The surface this nanobody covers on a Campylobacter rhodanese domain-containing protein is a patchwork of helices and loops, where methionines, alanines and phenylalanines lie beside positively charged side chains.

The target sequence is: MRKILLLGAAAAMAFAEISTVQVSPEAIKNYEQIVDIRTPAEWMETGVIKGAKTITFNATDKEGFLNELKANVDLKKPVALICRSGRRSAAAAMMIDSPELNIINLDGGMGSLINQGYKTTPYQK

The starting binder is: QLQLVESGGGLVQAGGSMRLSCAASRNIANSLVGWHRQAPGKQRELVAKILGSDTDYADSVKGRFTISRDNTKNTVYLQMNSLKVEDTAVYYCAAFDPREDNLYWGQGTQVTVSS

Backbone model:
Amino acid sequence: MRKILLLGAAAAMAFAEISTVQVSPEAIKNYEQIVDIRTPAEWMETGVIKGAKTITFNATDKEGFLNELKANVDLKKPVALICRSGRRSAAAAMMIDSPELNIINLDGGMGSLINQGYKTTPYQK
Amino acid sequence: QLQLVESGGGLVQAGGSMRLSCAASRNIANSLVGWHRQAPGKQRELVAKILGSDTDYADSVKGRFTISRDNTKNTVYLQMNSLKVEDTAVYYCAAFDPREDNLYWGQGTQVTVSS
């Protein structure tokens, strides 16, 4: 019987870390599924990333947030979360983190992305 | 502004137990709270989380650690049993305050597990 090194398996399956990526116009091209978790007022104010889903984060309703994600994205694939600055998206990632999900927090948020020159798409209700 | 203060860390022998406390400066009964840890040379990792009565754990600590809350004291606890040397880390609590849309962190408390 070959000895299989299992040293990293348990740690890799844990909440080992939420993947955090510094947002940029280049970085967002790596993500097929982006979810803008801000409020409708914020989407109206700035616009959104082209193709992003819009689902407002409610920090007190984990199941509601997960149900909206399931209805809008394929949870078997990576899901990148973005908010205004990265604070809500970090909290959202912590709330839903599990071994079955691949959640990316886009740090710096829409504020940083827009400041780097990204041209948003107008939000239509 | 929410302040979080961890306490209860220290030196403990492998196989031992320790209870960490995260005291909040105001009510966090409905806040998402997580315990994280950072070992030397490693990235900070989430260990346990609580939202209301919903709890969840990293696989590496499941069955050994228990997160709980005493809302009368604005305090979240981490009971750590069957400690291993690899549990050695600085432990941080984080709480999300939806009133300010912000995630707050404590200063950390050192846990050292000796063999």
């Amino acid at each position: 019987m070959r000895k299989i090194l299992l040293l990293g398996a348990a740690a890799a399956m844990a909440f080992a870390e939420i993947s955090t990526v510094q947002v940029s116009p280049e970085a967002i091209k790596n993500y097929e599924q982006i979810v803008d978790i801000r409020t409708p007022a914020e989407w109206m104010e700035t616009g959104v990333i082209k193709g992003a889903k819009t689902i407002t984060f409610n920090a007190t309703d984990k199941e509601g947030f997960l149900n909206e994600l399931k209805a809008n994205v394929d949870l078997k694939k990576p899901v990148a979360l973005i908010c205004r600055s990265g604070r809500r998206s970090a909290a959202a990632a912590m709330m839903i983190d599990s071994p079955e999900l691949n959640i990316i927090n886009l740090d710096g948020g829409m504020g940083s992305l827009i400041n780097q020159g990204y041209k948003t798409t107008p939000y239509q209700k | 502004q929410l302040q979080l203060v961890e306490s209860g860390g220290g030196l403990v022998q492998a196989g031992g137990s320790m209870r960490l406390s995260c005291a909040a400066s105001r009510n966090i009964a409905n806040s998402l709270v997580g315990w994280h840890r950072q070992a030397p040379g490693k990235q900070r990792e989430l260990v346990a989380k609580i939202l209301g009565s919903d709890t969840d754990y990293a696989d590496s600590v499941k069955g050994r650690f228990t997160i709980s809350r005493d809302n009368t004291k604005n305090t979240v606890y981490l009971q750590m049993n069957s400690l291993k040397v690899e549990d050695t880390a600085v432990y941080y609590c984080a709480a999300f305050d939806p009133r300010e849309d912000n995630l707050y962190w404590g200063q950390g408390t050192q846990v050292t597990v000796s063999s």

All structures and changes in binding described here are computed predictions, not measurements. Numbering is sequential along each chain and follows no antibody convention. Substitutions are always in the binder, while residues written like M94 are the target's unless marked otherwise. Each round starts from the running best and is judged against it.

The first round changes L to W at position 51, in CDR2, where the leucine rests against M95. This is predicted to diminish binding sharply, and no reliable pose emerges. The indole may be too bulky to sit beside the methionine.

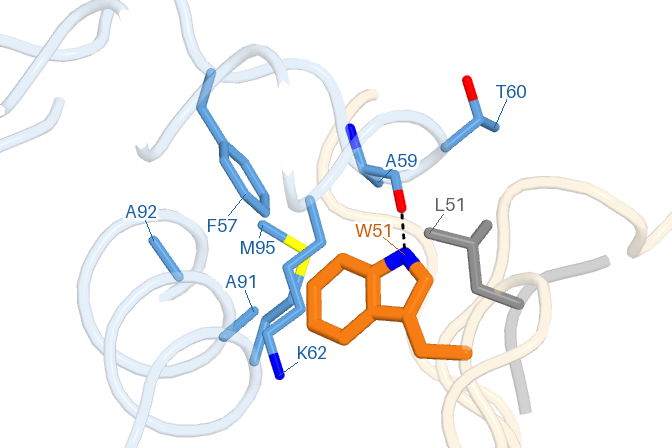
L to W at position 51 near T60, K62 and M95, with the old side chain gray, the new one orange and target residues blue. The close-ups each come from a single predicted structure, whose polar contacts are dashed; only those that persist from model to model count as bonds in the text.

Round two tries L to F at position 51, at the same contact with M95. Again the substitution is predicted to diminish binding greatly, leaving the placement uncertain. Since both rings are hydrophobic, leucine's shape probably matters more than greasiness alone.

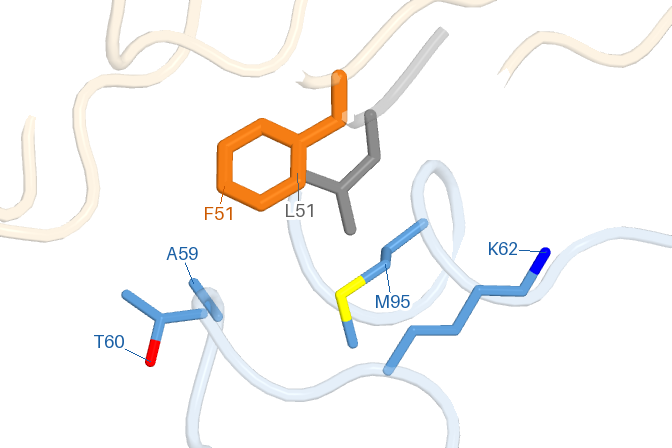
L to F at position 51, with A59, T60, K62 and M95.

Next comes K to F at position 49. This CDR2 lysine lies against F15 and hydrogen-bonds to the backbone of M94, M95 and D97, though it sits near the like charge of K62. Phenylalanine is predicted to diminish binding, and its contacts are uncertain. Losing hydrogen bonds at the end of the target's helix likely outweighs any relief from repulsion.

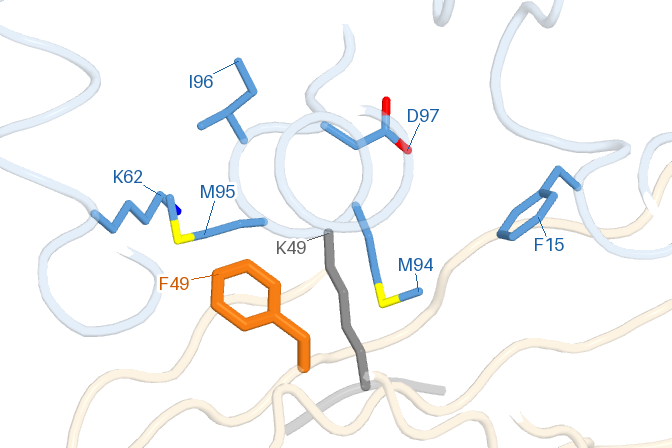
K to F at position 49, with F15, M94, M95 and D97.

In CDR3, F to Y at position 96 alters a ring nestled among F57, A59, R88 and A91. The added hydroxyl is predicted to diminish binding. No dependable pose shows why, but this largely nonpolar niche may offer it neither room nor a partner.

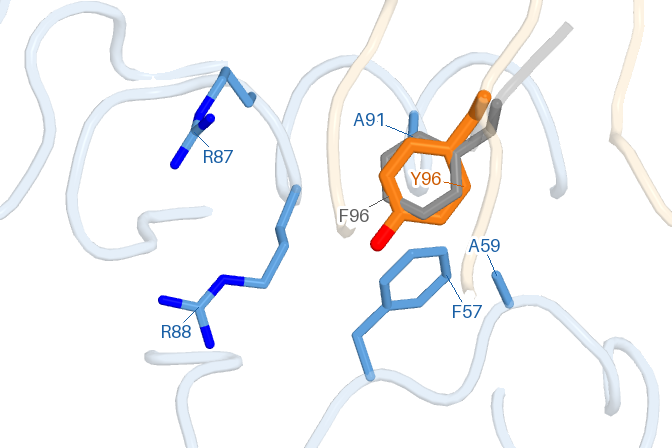
F to Y at position 96, among F57, A59, R88 and A91.

Round five pairs E to D at position 100 with L to F at position 103, both in CDR3. The glutamate has no lasting target contact, and the leucine only grazes A90 and M94. Together they are predicted to boost binding, and both enter the running best. The aspartate remains unengaged, whereas the phenylalanine settles onto A90, A91 and M94, and the binder's K49 gains packing against M94. Fuller coverage of the helix is the likely reason, although neither substitution is tested alone.

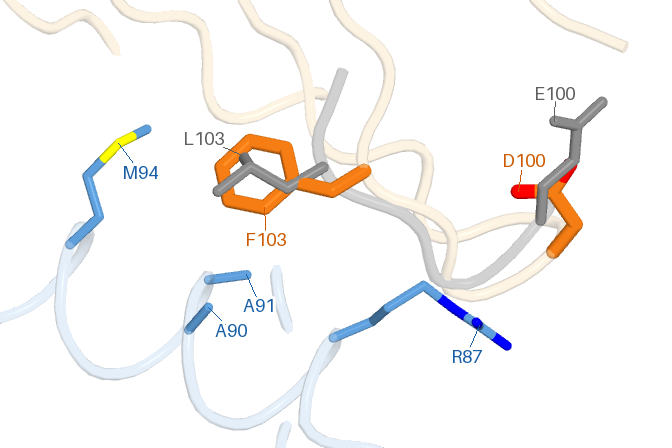
L to F at position 103 and E to D at position 100, with R87, A90, A91 and M94.

The next pair is D to K at position 56, where the CDR2 aspartate touches F15, and F to I at position 103, which meets A90, A91 and M94. The combination is predicted to diminish binding severely and yields no trustworthy pose. The charge reversal, the lost ring or both could be responsible.

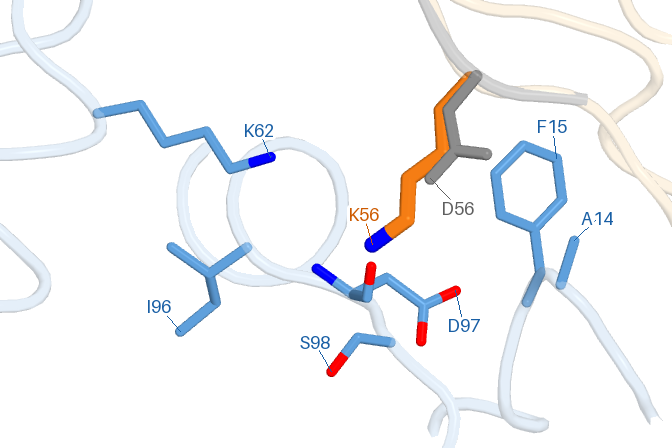
D to K at position 56, overlaid on the earlier pose near F15, K62 and D97.

Round seven changes only D to R at position 56, beside F15. In this background, arginine is predicted to diminish binding steeply. With the binder's placement unresolved, the contacts offer no explanation.

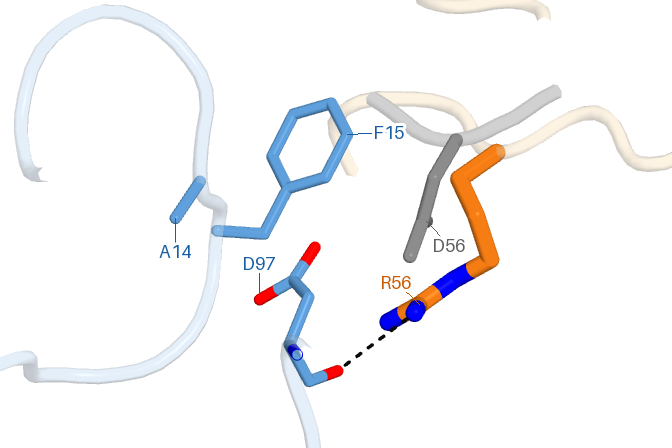
D to R at position 56, with A14, F15 and D97.

Round eight makes F to I at position 96, replacing the ring that meets F57, A59, R88 and A91. This is predicted to diminish binding heavily, with no settled pose. A shorter, branched side chain probably cannot span the same surface.

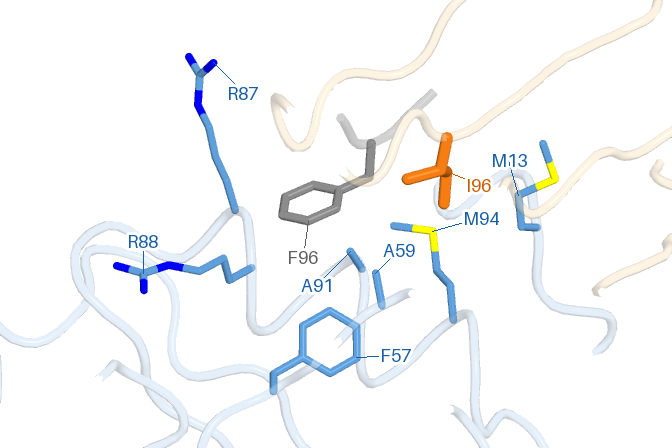
F to I at position 96, with F57, A59, R88 and A91.

In CDR1, N to F at position 30 replaces a residue that brushes A59 and T60. The substitution is predicted to diminish binding. The ring merely skims T60, so it seems to add hydrophobic surface without burying it.

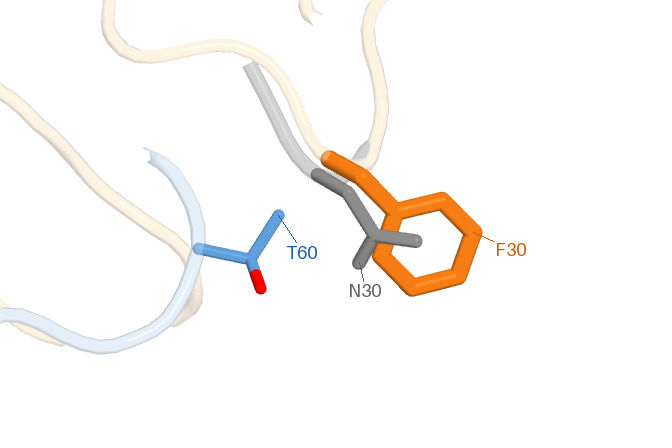
N to F at position 30, beside T60.

Round ten makes K to L at position 49, where lysine contacts F15 and M94 and bonds to the target's backbone. Leucine is predicted to diminish binding drastically, and no clear pose results. It can mimic lysine's hydrocarbon stem, which suggests that the missing amino group matters.

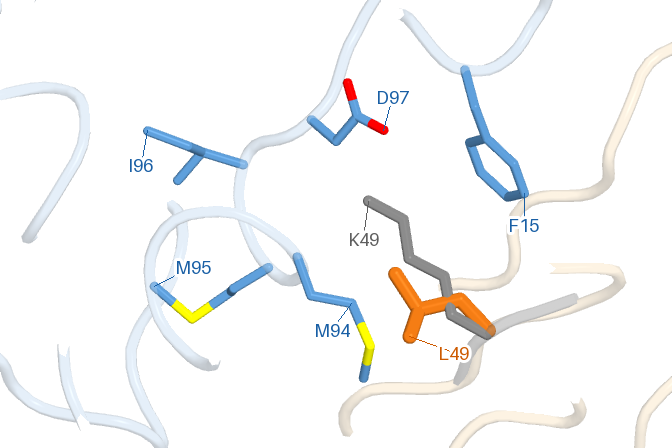
K to L at position 49, overlaid on the earlier pose near F15, M94, M95 and D97.

The same lysine contacts are at stake with K to Y at position 49. Tyrosine too is predicted to diminish binding greatly, leaving the interface ill defined. A hydroxyl on a rigid ring is apparently no substitute for a flexible, charged donor.

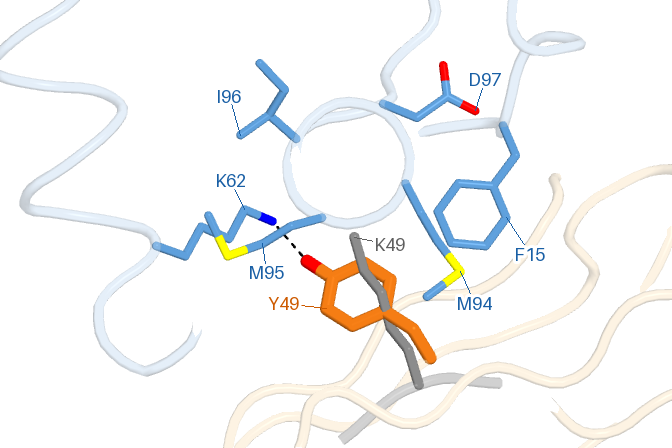
K to Y at position 49, with F15, K62, M94 and D97.

Round twelve combines L to F at position 32, which lies on M94 and M95, with A to T at position 58, which lies on F15. The pair is predicted to diminish binding. Phenylalanine keeps both methionine contacts, but threonine loses steady contact with F15. The binder's L46 and K49 also stop packing against M94, as does its F96 against F57. Extra bulk at either site may shift the binder.

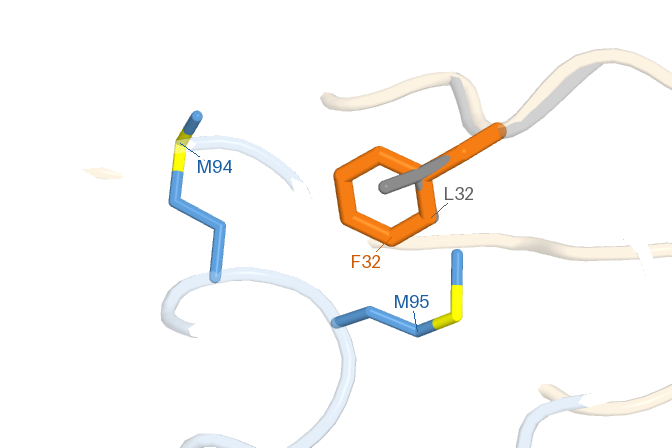
L to F at position 32 beside M94 and M95, with the old binder overlaid on the new pose.

Back in CDR3, P to Q at position 98 replaces a proline resting on T60. Glutamine is predicted to boost binding and joins the running best. It lies against N58 and A59, hydrogen-bonding to the former and to the backbone of the latter. The binder's D101 gains a salt bridge with R88, though its K49 loses packing against M94. New polar bonds and a less constrained loop may both contribute.

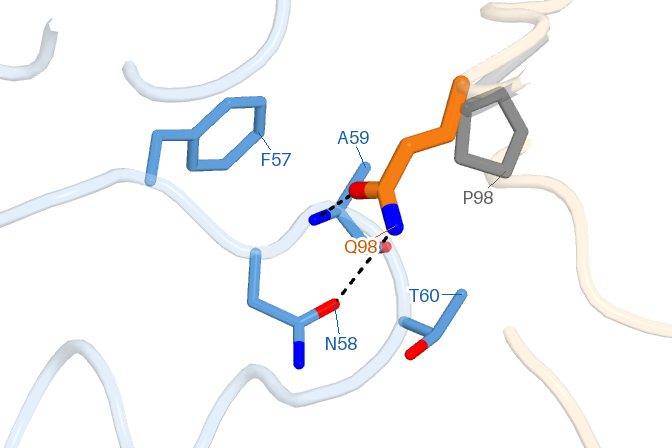
P to Q at position 98, with F57, N58, A59 and T60.

Round fourteen makes V to Q at position 33, in faint contact with M94, and Y to V at position 57, in faint contact with A14 and F15. Predicted binding is essentially unchanged, and neither is kept. Glutamine still grazes M94 and valine grazes F15, while the binder's L32 picks up A91. Both sites appear peripheral, though opposing effects could cancel.

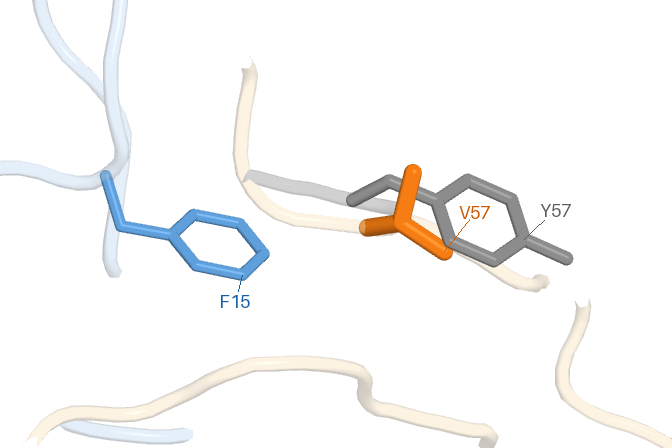
Y to V at position 57, beside F15.

With K to W at position 49, an indole replaces the lysine that touches F15 and bonds to the backbone of M94, M95 and D97. It is predicted to diminish binding sharply, without a credible pose. As with the other replacements here, the loss of lysine's hydrogen bonds is the likely cost.

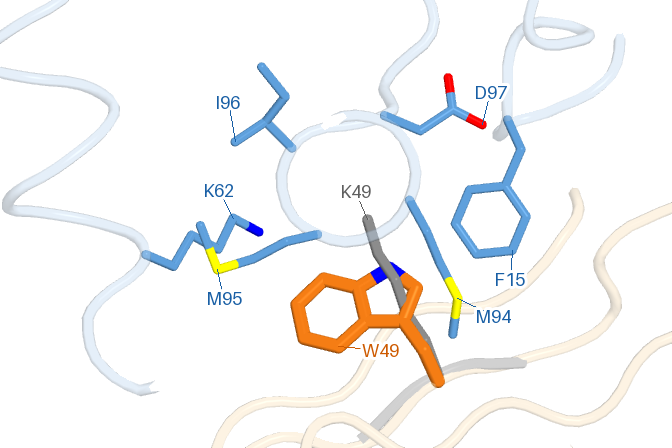
K to W at position 49, overlaid on the earlier pose near F15, M94, M95 and D97.

Round sixteen returns to D to R at position 56, where aspartate still touches F15. This time it is predicted to boost binding, and it is carried forward. Arginine keeps F15 and reaches S98 and P99. The binder's N30, L46 and K49 gain packing against T60, M13 and M94 respectively, and that lysine is no longer close to K62, while the binder's L51 loses T60 and its D59 loses M13. Longer reach may help, but cannot alone explain the reversal from round seven. The only sequence difference is the binder's Q98, which perhaps steadies a pose that accommodates arginine.

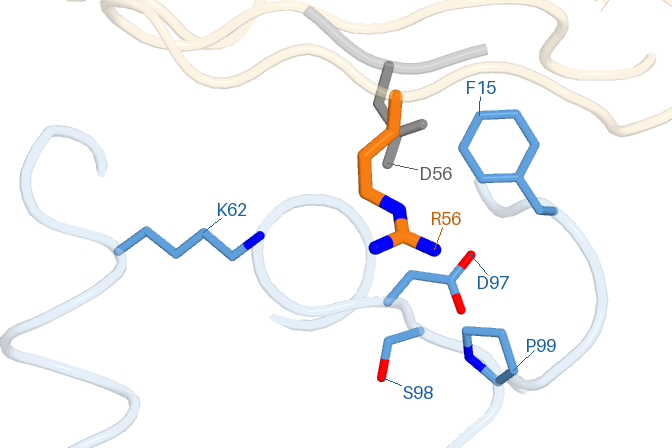
D to R at position 56, with F15, K62, S98 and P99.

Round seventeen couples L to Y at position 51, against M95, with R to I at position 56, against F15, S98 and P99. These substitutions are predicted to diminish binding severely, and the pose becomes uncertain. That fits the earlier rings at position 51, but losing arginine may also contribute.

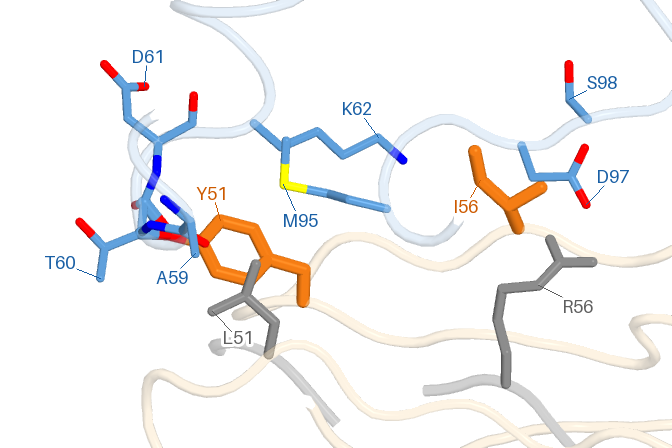
L to Y at position 51 and R to I at position 56, with T60, K62, M95 and S98.

The best design overall comes from round sixteen and carries the binder residues R56, Q98, D100 and F103. It is predicted to bind far better than the start, with moderate confidence in the modelled interface.

Its sequence is: QLQLVESGGGLVQAGGSMRLSCAASRNIANSLVGWHRQAPGKQRELVAKILGSDTRYADSVKGRFTISRDNTKNTVYLQMNSLKVEDTAVYYCAAFDQRDDNFYWGQGTQVTVSS

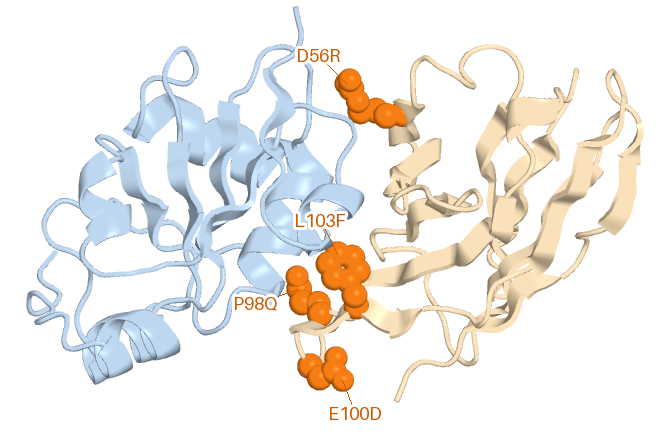
The whole final complex, with the target pale blue, the binder pale orange and side chains that differ from the start as orange spheres.

Against this target, the predictions favor closely fitted hydrophobic side chains along the helix that bears A91, M94 and M95: leucines at binder positions 32, 46 and 51, and phenylalanines at 96 and probably 103. Lysine at position 49 supplies hydrogen bonds to the backbone at the helix end, and a small alanine at 58 lies against F15. Around this core, they favor glutamine at position 98 for the loop holding N58 and A59, with aspartates retained at 54 and 101 to pair with K62 and R88. Arginine at position 56 is favored only with that glutamine present. They disfavor aromatic rings at positions 30 and 51, leucine or aromatics at 49, tyrosine or isoleucine at 96, and enlarging 32 and 58 together.